The site posed the problem of covering a largely nonpolar, phenylalanine-rich helical surface while accommodating the lysines and glutamate around it. The target was an ArnR1-like winged helix-turn-helix domain-containing protein from a Candidatus Bathyarchaeota archaeon, and the starting design was a helical minibinder of 94 residues. None of these binders was made or assayed; all structures and binding effects are computed predictions.

Target sequence: MVLRKPAAYRSKIKIYVDMLEVIRREGGEAKPTKILYGANLSYDRFQKYISQLKEKEFIVEVKKNDGKILSYKLTDKAYNFLEEFKKVKRFIDAFGLTF

Starting binder: SSSESELQERLVQSFFRELDAFEDVVRSILEALVSSGEASEEEKRRILRRFRRDKRVLKRVIRQSDADSVELRLEYLKEQVAEAKAKLAALRSS

Backbone model:
């Protein structure tokens, strides 16, 4: 029996990390379109995940004078999470090559 | 109330259990490699010793994290362990 490798599926956590990393690479603040394209998301998926990140307080909205969202900014919680996530990823990567 | 603290501790314990599951998968892979002659028993012991050392460090660090952060890291670890188990099963089937 031949097992097929699963399609290139990204879990919720991988998508969150990708989005937060885009913002971090942009100096801690990024425009919506930069995050959407940088994390390779459809508009609907972007809207879903950006609201979840805001709810978890990983990001805050920066608004224009007219109330429209100009950008999203990382919180300290997000910076700490990204640093701690790197440790788990590094650990898994060190041993995942045995598969 | 301490319901947030209880949630965080439950997630940390789940994370510990999942780390143990990951170790079991790594051990099973190494056993297969020793059986096929692709690794030595000493190499297996060395790798598992390093794994357990790194696991202890990670267990200590995770206790300092909030529930949201633990939950997300646990989800990631579960996905990686499931993927590793699938690869082990494929190896044994071939």

Each mutant was built on the best design so far, the incumbent, and compared with it. Edits always refer to binder positions.

## Mutant 1: R50E

Under R50E, the predicted affinity fell sharply, and the edit was discarded. Arg50, in the binder's second helix, had rested against target Phe95, whereas glutamate only grazed it. The shorter, negatively charged side chain was probably a poor cover for an aromatic ring.

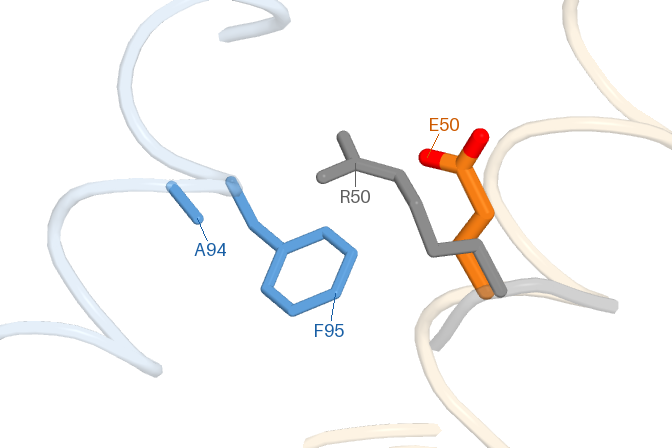
R50E with target Ala94 and Phe95; in all close-ups the old side chain is gray, the new one orange and target residues blue. Here and below, any dashes link polar atoms that lie close in one sampled model; the description keeps to bonds found in a majority of the models.

## Mutant 2: D66E

Predicted binding strength for D66E seemed level with the incumbent's, and the edit was not kept. Both acids made only marginal contact with target Lys77 from this binder loop. Binder Asp68 lost its salt bridge to target Lys56, and binder Val26 its contact with target Phe99, at no evident net cost.

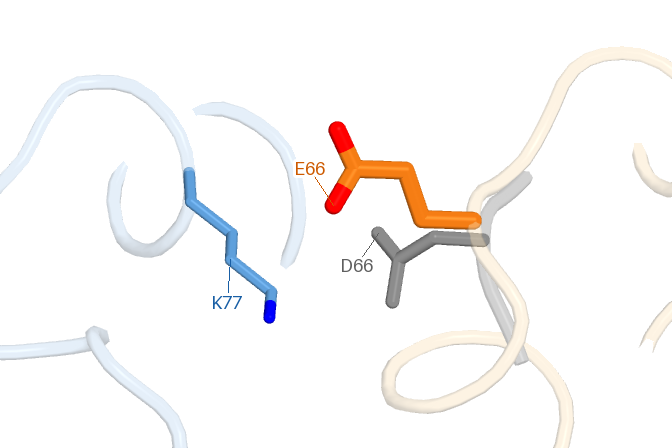
D66E with target Lys77.

## Mutant 3: V61A

For V61A, binding was expected to be stronger than the incumbent's, and this mutant replaced it. Valine and alanine alike only brushed target Glu84 from the second helix, so the contacts did not explain the gain. Alanine's small size or greater helix propensity may have helped.

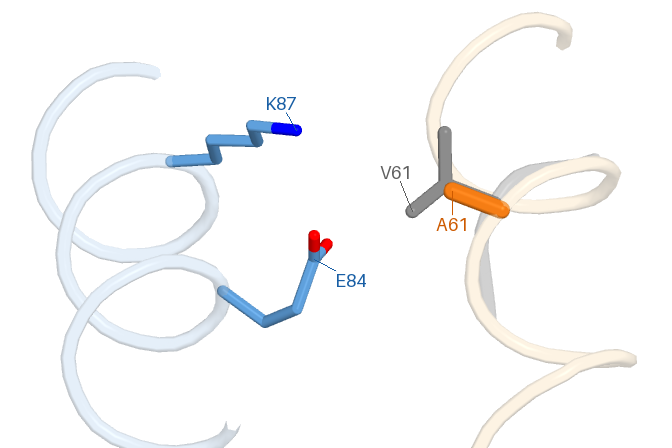
V61A with target Glu84 and Lys87.

## Mutant 4: R50L/L77F

Judged against the incumbent, the R50L/L77F mutant's modelled hold on the target was much looser, and both edits were dropped. Binder Leu50 still met target Phe95. In the third helix, Phe77 kept leucine's contact with target Ile92 and added target Phe91, while binder Tyr76 gained target Val88. Added nonpolar contact thus did not ensure a better fit, though neither edit could be singled out.

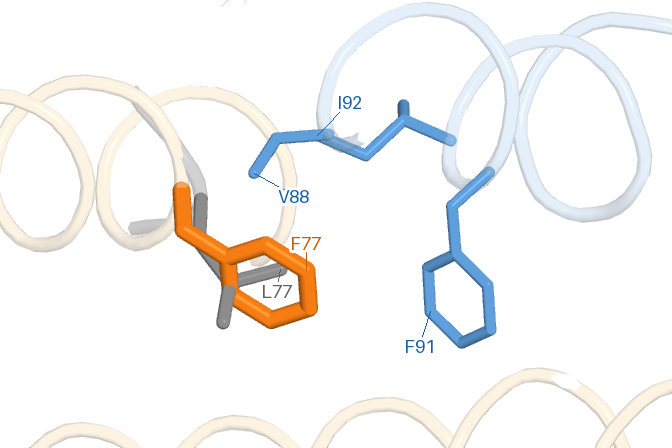
L77F with target Val88, Phe91 and Ile92.

## Mutant 5: F22L/D66W

The F22L/D66W mutant was predicted to perform far worse than the incumbent and was rejected. It could not be placed reliably on the target. In the incumbent, Phe22 of the first helix lay against target Phe91, Ile92 and Phe95, and binder Asp66 formed a salt bridge with target Lys77. Shrinking the central aromatic residue, replacing the loop acid, or both could have been responsible.

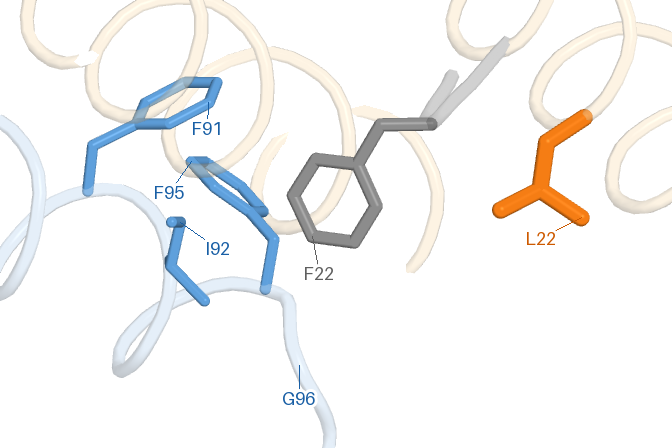
F22L, laid onto the earlier design's pose, with target Phe91, Ile92, Phe95 and Gly96.

## Mutant 6: A84W/K87V

Under A84W/K87V, computed binding was essentially unaffected, and the incumbent stayed. Both third-helix positions had contacted target Phe99. Binder Trp84 instead met target Leu3, Phe95 and Gly96, and binder Val87 skimmed target Arg4 and Lys5. Binder Arg50 and Phe51 lost target Phe95, while binder Ile29 gained it, so the edits apparently traded one packing arrangement for another.

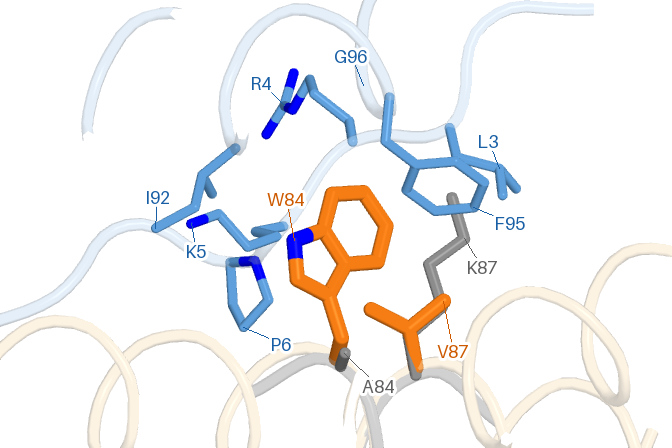
A84W/K87V, with the old binder laid onto the new pose, near target Leu3, Arg4, Lys5, Phe95 and Gly96.

## Mutant 7: F51V/L72W

Under F51V/L72W, the predicted affinity hardly moved, and neither edit was retained. In the second helix, Val51 kept target Phe91 but lost Phe95. In the third, Trp72 preserved leucine's contacts with target Ile13, Tyr16, Phe58 and Phe81 and extended to Leu53 and Lys56. Binder Tyr76 and Leu77 lost target Ile92. Gains around the larger ring may have offset losses elsewhere.

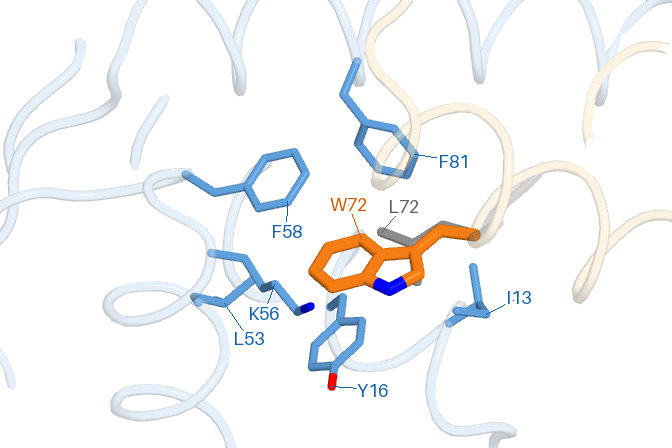
L72W with target Ile13, Tyr16, Leu53, Lys56, Phe58 and Phe81.

## Mutant 8: F22K/V26K

Predicted binding strength for F22K/V26K seemed far lower than the incumbent's, and the pair was discarded. No dependable bound structure emerged. The edits put charges into the first helix, where Phe22 had covered target Phe91, Ile92 and Phe95, and Val26 had lightly touched Phe95. Burying lysines against this nonpolar patch would probably be costly.

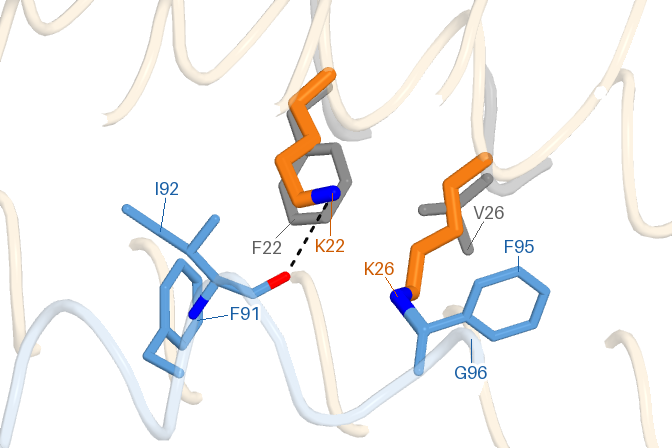
F22K/V26K with target Phe91, Ile92, Phe95 and Gly96.

## Mutant 9: F51Y/S69T

For F51Y/S69T, binding was expected to be much weaker than the incumbent's, and the mutant was set aside. Binder Tyr51 retained target Phe91 and Phe95, and Thr69 in the third helix met target Phe81 more fully than serine had. However, binder Arg73 lost target Phe85, and binder Tyr76 exchanged target Lys89 and Ile92 for Val88. Either the added hydroxyl or the branched threonine may have disturbed the fit.

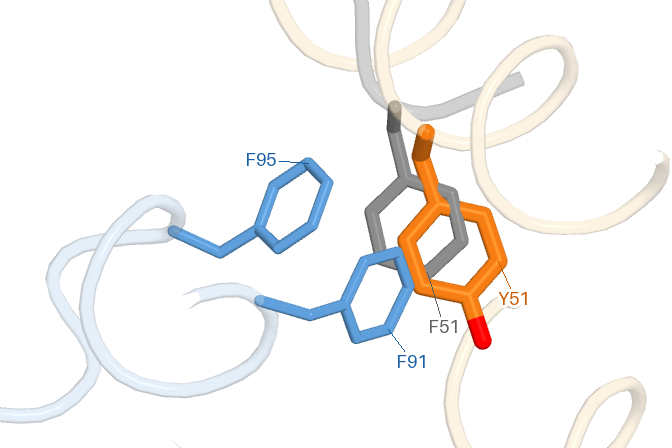
F51Y with target Phe91 and Phe95.

## Mutant 10: R50K/A61I

Relative to the incumbent, the R50K/A61I mutant's modelled hold was far looser, and it was not adopted. Binder Lys50 kept target Phe95, Ile61 grazed target Lys87 instead of Glu84, and binder Ser65 gained a hydrogen bond to target Glu84. These contacts did not account for the decline. A penalty for branched bulk at position 61 would agree with V61A, but the lysine could also have contributed.

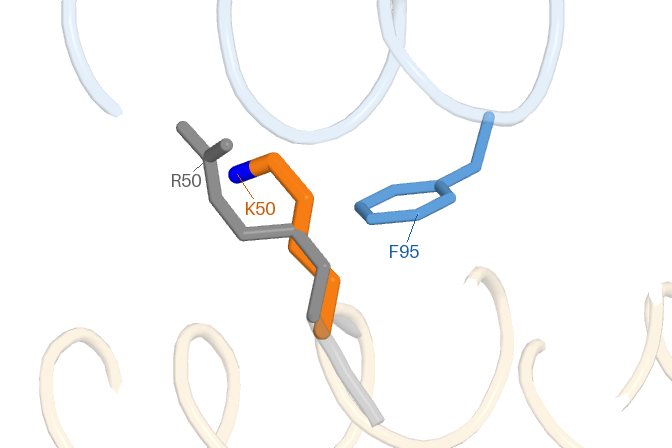
R50K with target Phe95.

## Mutant 11: K55Y

The K55Y mutant was predicted to perform worse than the incumbent and was dropped. Like lysine, tyrosine at this second-helix position made only glancing contact with target Phe91. Binder Tyr76 gained target Val88, but binder Arg50 lost target Phe95 and binder Leu77 lost target Ile92. The ring appeared to unsettle other packing while adding little of its own.

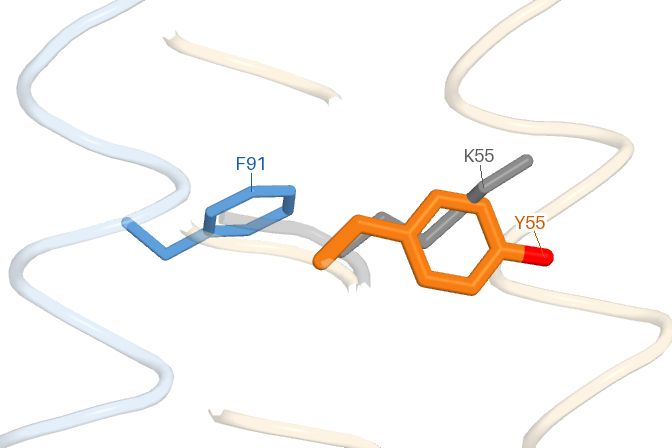
K55Y with target Phe91.

## Mutant 12: L58A

Under L58A, computed binding was much worse, so leucine was retained. Leu58 had reached from the second helix to target Phe91, whereas alanine made no lasting contact with the target. The truncation probably left a gap beside the ring, implying a need for nonpolar bulk here.

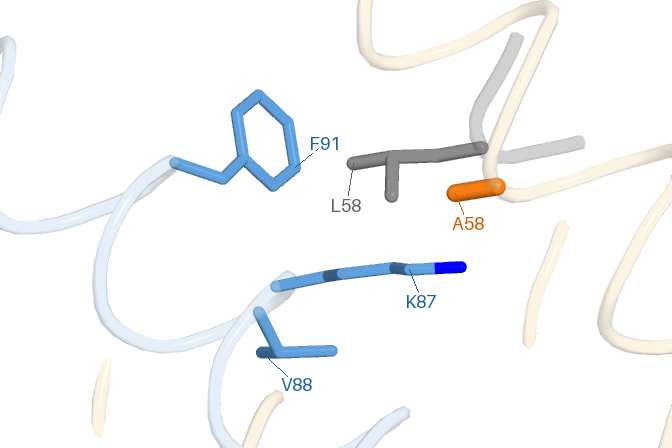
L58A with target Lys87, Val88 and Phe91.

## Mutant 13: F15L/E75K

Under F15L/E75K, the predicted affinity dropped steeply, and both edits were rejected. The binder's position on the target was too uncertain to assign contacts. Previously, Phe15 in the first helix had brushed target Val88, and Glu75 in the third had formed a salt bridge with target Lys12. Repulsion between lysines was one plausible cause, and loss of the aromatic ring another.

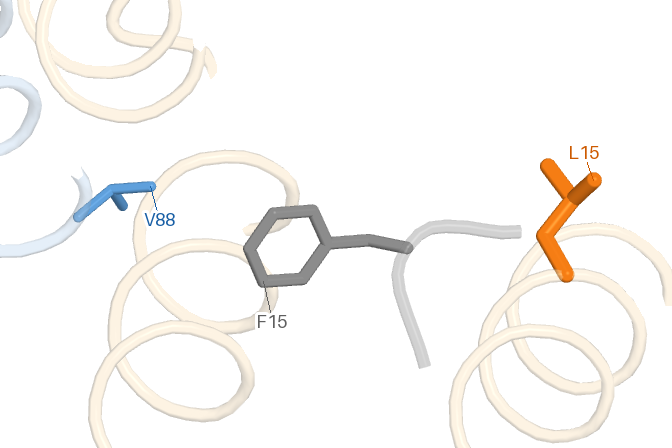
F15L, laid onto the earlier design's pose, with target Val88.

## Mutant 14: R73K/A86R

Predicted binding strength for R73K/A86R seemed higher than the incumbent's, and both third-helix edits were carried forward. Binder Lys73 preserved arginine's salt bridge with target Glu84 and its contact with Val88, but lost Phe85. Binder Arg86 just reached target Lys5, where alanine had made no stable contact. Binder Ser65 gained a hydrogen bond to target Glu84, but that bond had also appeared with R50K/A61I, so the source of the gain remained unclear.

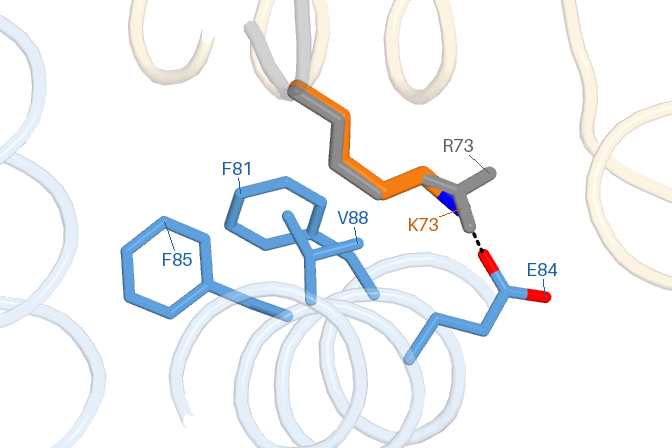
R73K with target Phe81, Glu84, Phe85 and Val88.

## Mutant 15: K73M/A84K

For K73M/A84K, binding was expected to be stronger again, and this mutant became the incumbent. Binder Met73 gave up the salt bridge but lay against target Glu84, Phe85 and Val88. Binder Lys84 met target Gly96, where alanine had skimmed Leu97. The Ser65 hydrogen bond disappeared, while binder Phe15, Lys55 and Leu58 gained target Val88, Phe91 and Lys87, respectively. Broader packing may have outweighed the lost polar bonds, although neither edit was examined alone.

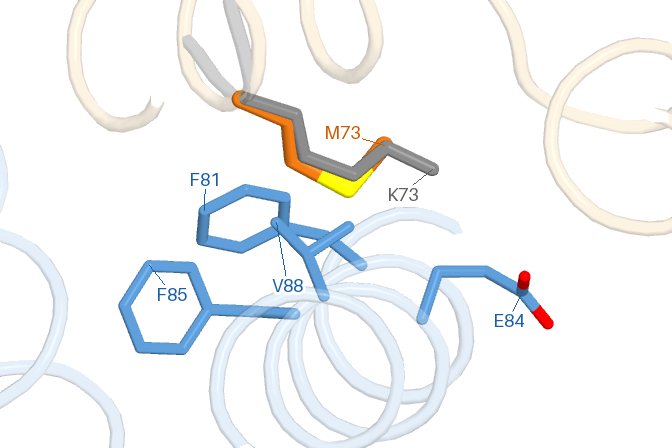
K73M with target Phe81, Glu84, Phe85 and Val88.

## Mutant 16: D54E

Judged against the incumbent, the D54E mutant's modelled hold was neither firmer nor looser, and aspartate stayed. The longer acid kept target Phe91 and also reached Phe95 from the second helix. Bringing a carboxylate near another nonpolar ring apparently offered no net benefit.

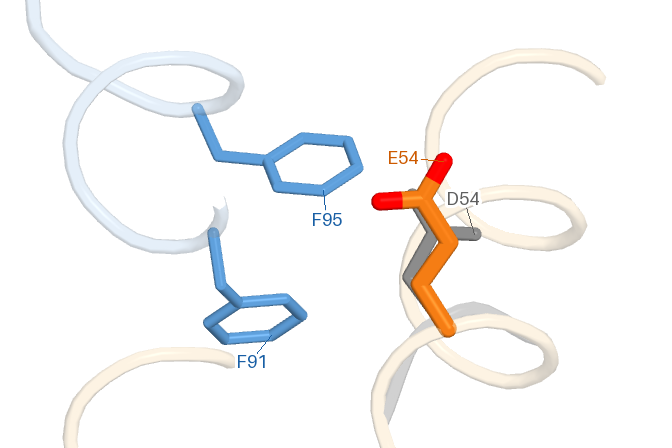
D54E with target Phe91 and Phe95.

## Mutant 17: V12A/E75L

The V12A/E75L mutant was predicted to perform on par with the incumbent and was not kept. Neither residue at first-helix position 12 engaged the target consistently. Binder Leu75 lost the salt bridge with target Lys12 and the contact with Ile13, merely grazing the lysine. The bridge therefore appeared dispensable in this pairing, suggesting that its loss alone did not explain F15L/E75K.

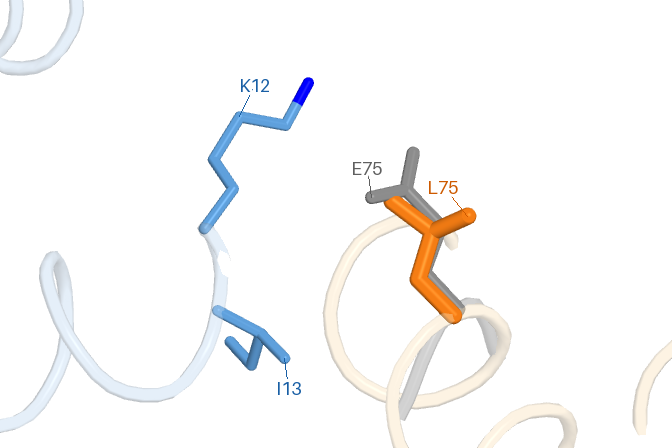
E75L with target Lys12 and Ile13.

## Mutant 18: R50M

Under R50M, computed binding was about unchanged, and arginine remained. Methionine lay against target Phe95 as arginine had, suggesting that a long side chain covering the ring mattered more than positive charge. Leucine and lysine had also reached the ring, but their poor predictions came with second edits and could not be assigned to this position.

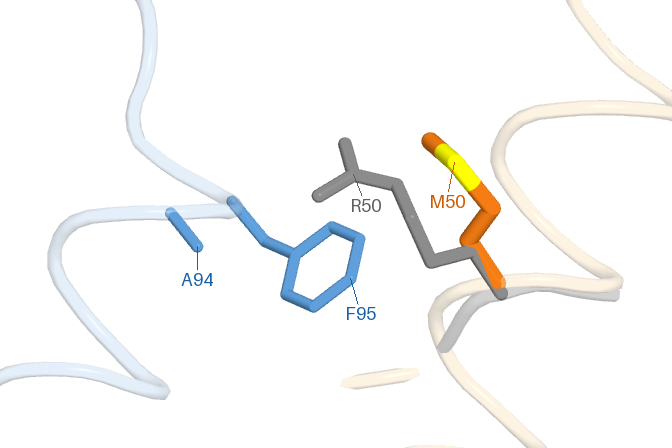
R50M with target Ala94 and Phe95.

## The final design and the site's requirements

The best design overall was mutant 15, which differed from the start by V61A/R73M/A84K/A86R. It was predicted to bind far better than the starting binder, with a confidently modelled interface.

Final binder: SSSESELQERLVQSFFRELDAFEDVVRSILEALVSSGEASEEEKRRILRRFRRDKRVLKRAIRQSDADSVELMLEYLKEQVAEKKRKLAALRSS

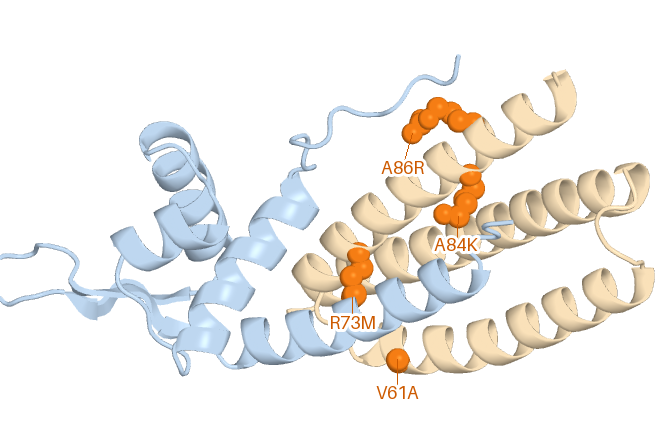
The final complex, with the target pale blue, the binder pale orange and side chains that differ from the start as orange spheres.

The predictions favored nonpolar coverage of target Phe91, Ile92 and Phe95, supplied chiefly by binder Leu19, Phe22, Phe51, Leu58 and Leu77. Leu58 had the most direct support, since the other positions were edited only in pairs or not at all. Binder position 50 suited a long arginine or methionine, and position 61 a small alanine. Binder Leu72 filled a second patch at target Ile13, Tyr16, Phe58 and Phe81, with apparent room for tryptophan. Between the patches, binder Met73 and Tyr76 covered target Phe85, with methionine favored together with Lys84.

At the rim, binder Asp66, Asp68 and Glu75 paired with target Lys77, Lys56 and Lys12, although individual salt bridges seemed expendable. The predictions argued against glutamate at binder position 50, tyrosine at 55 and truncation at 58. Less certainly, because the edits were paired, they disfavored replacing Phe22, putting lysine at 26 or 75, and enlarging positions 51, 61 or 77.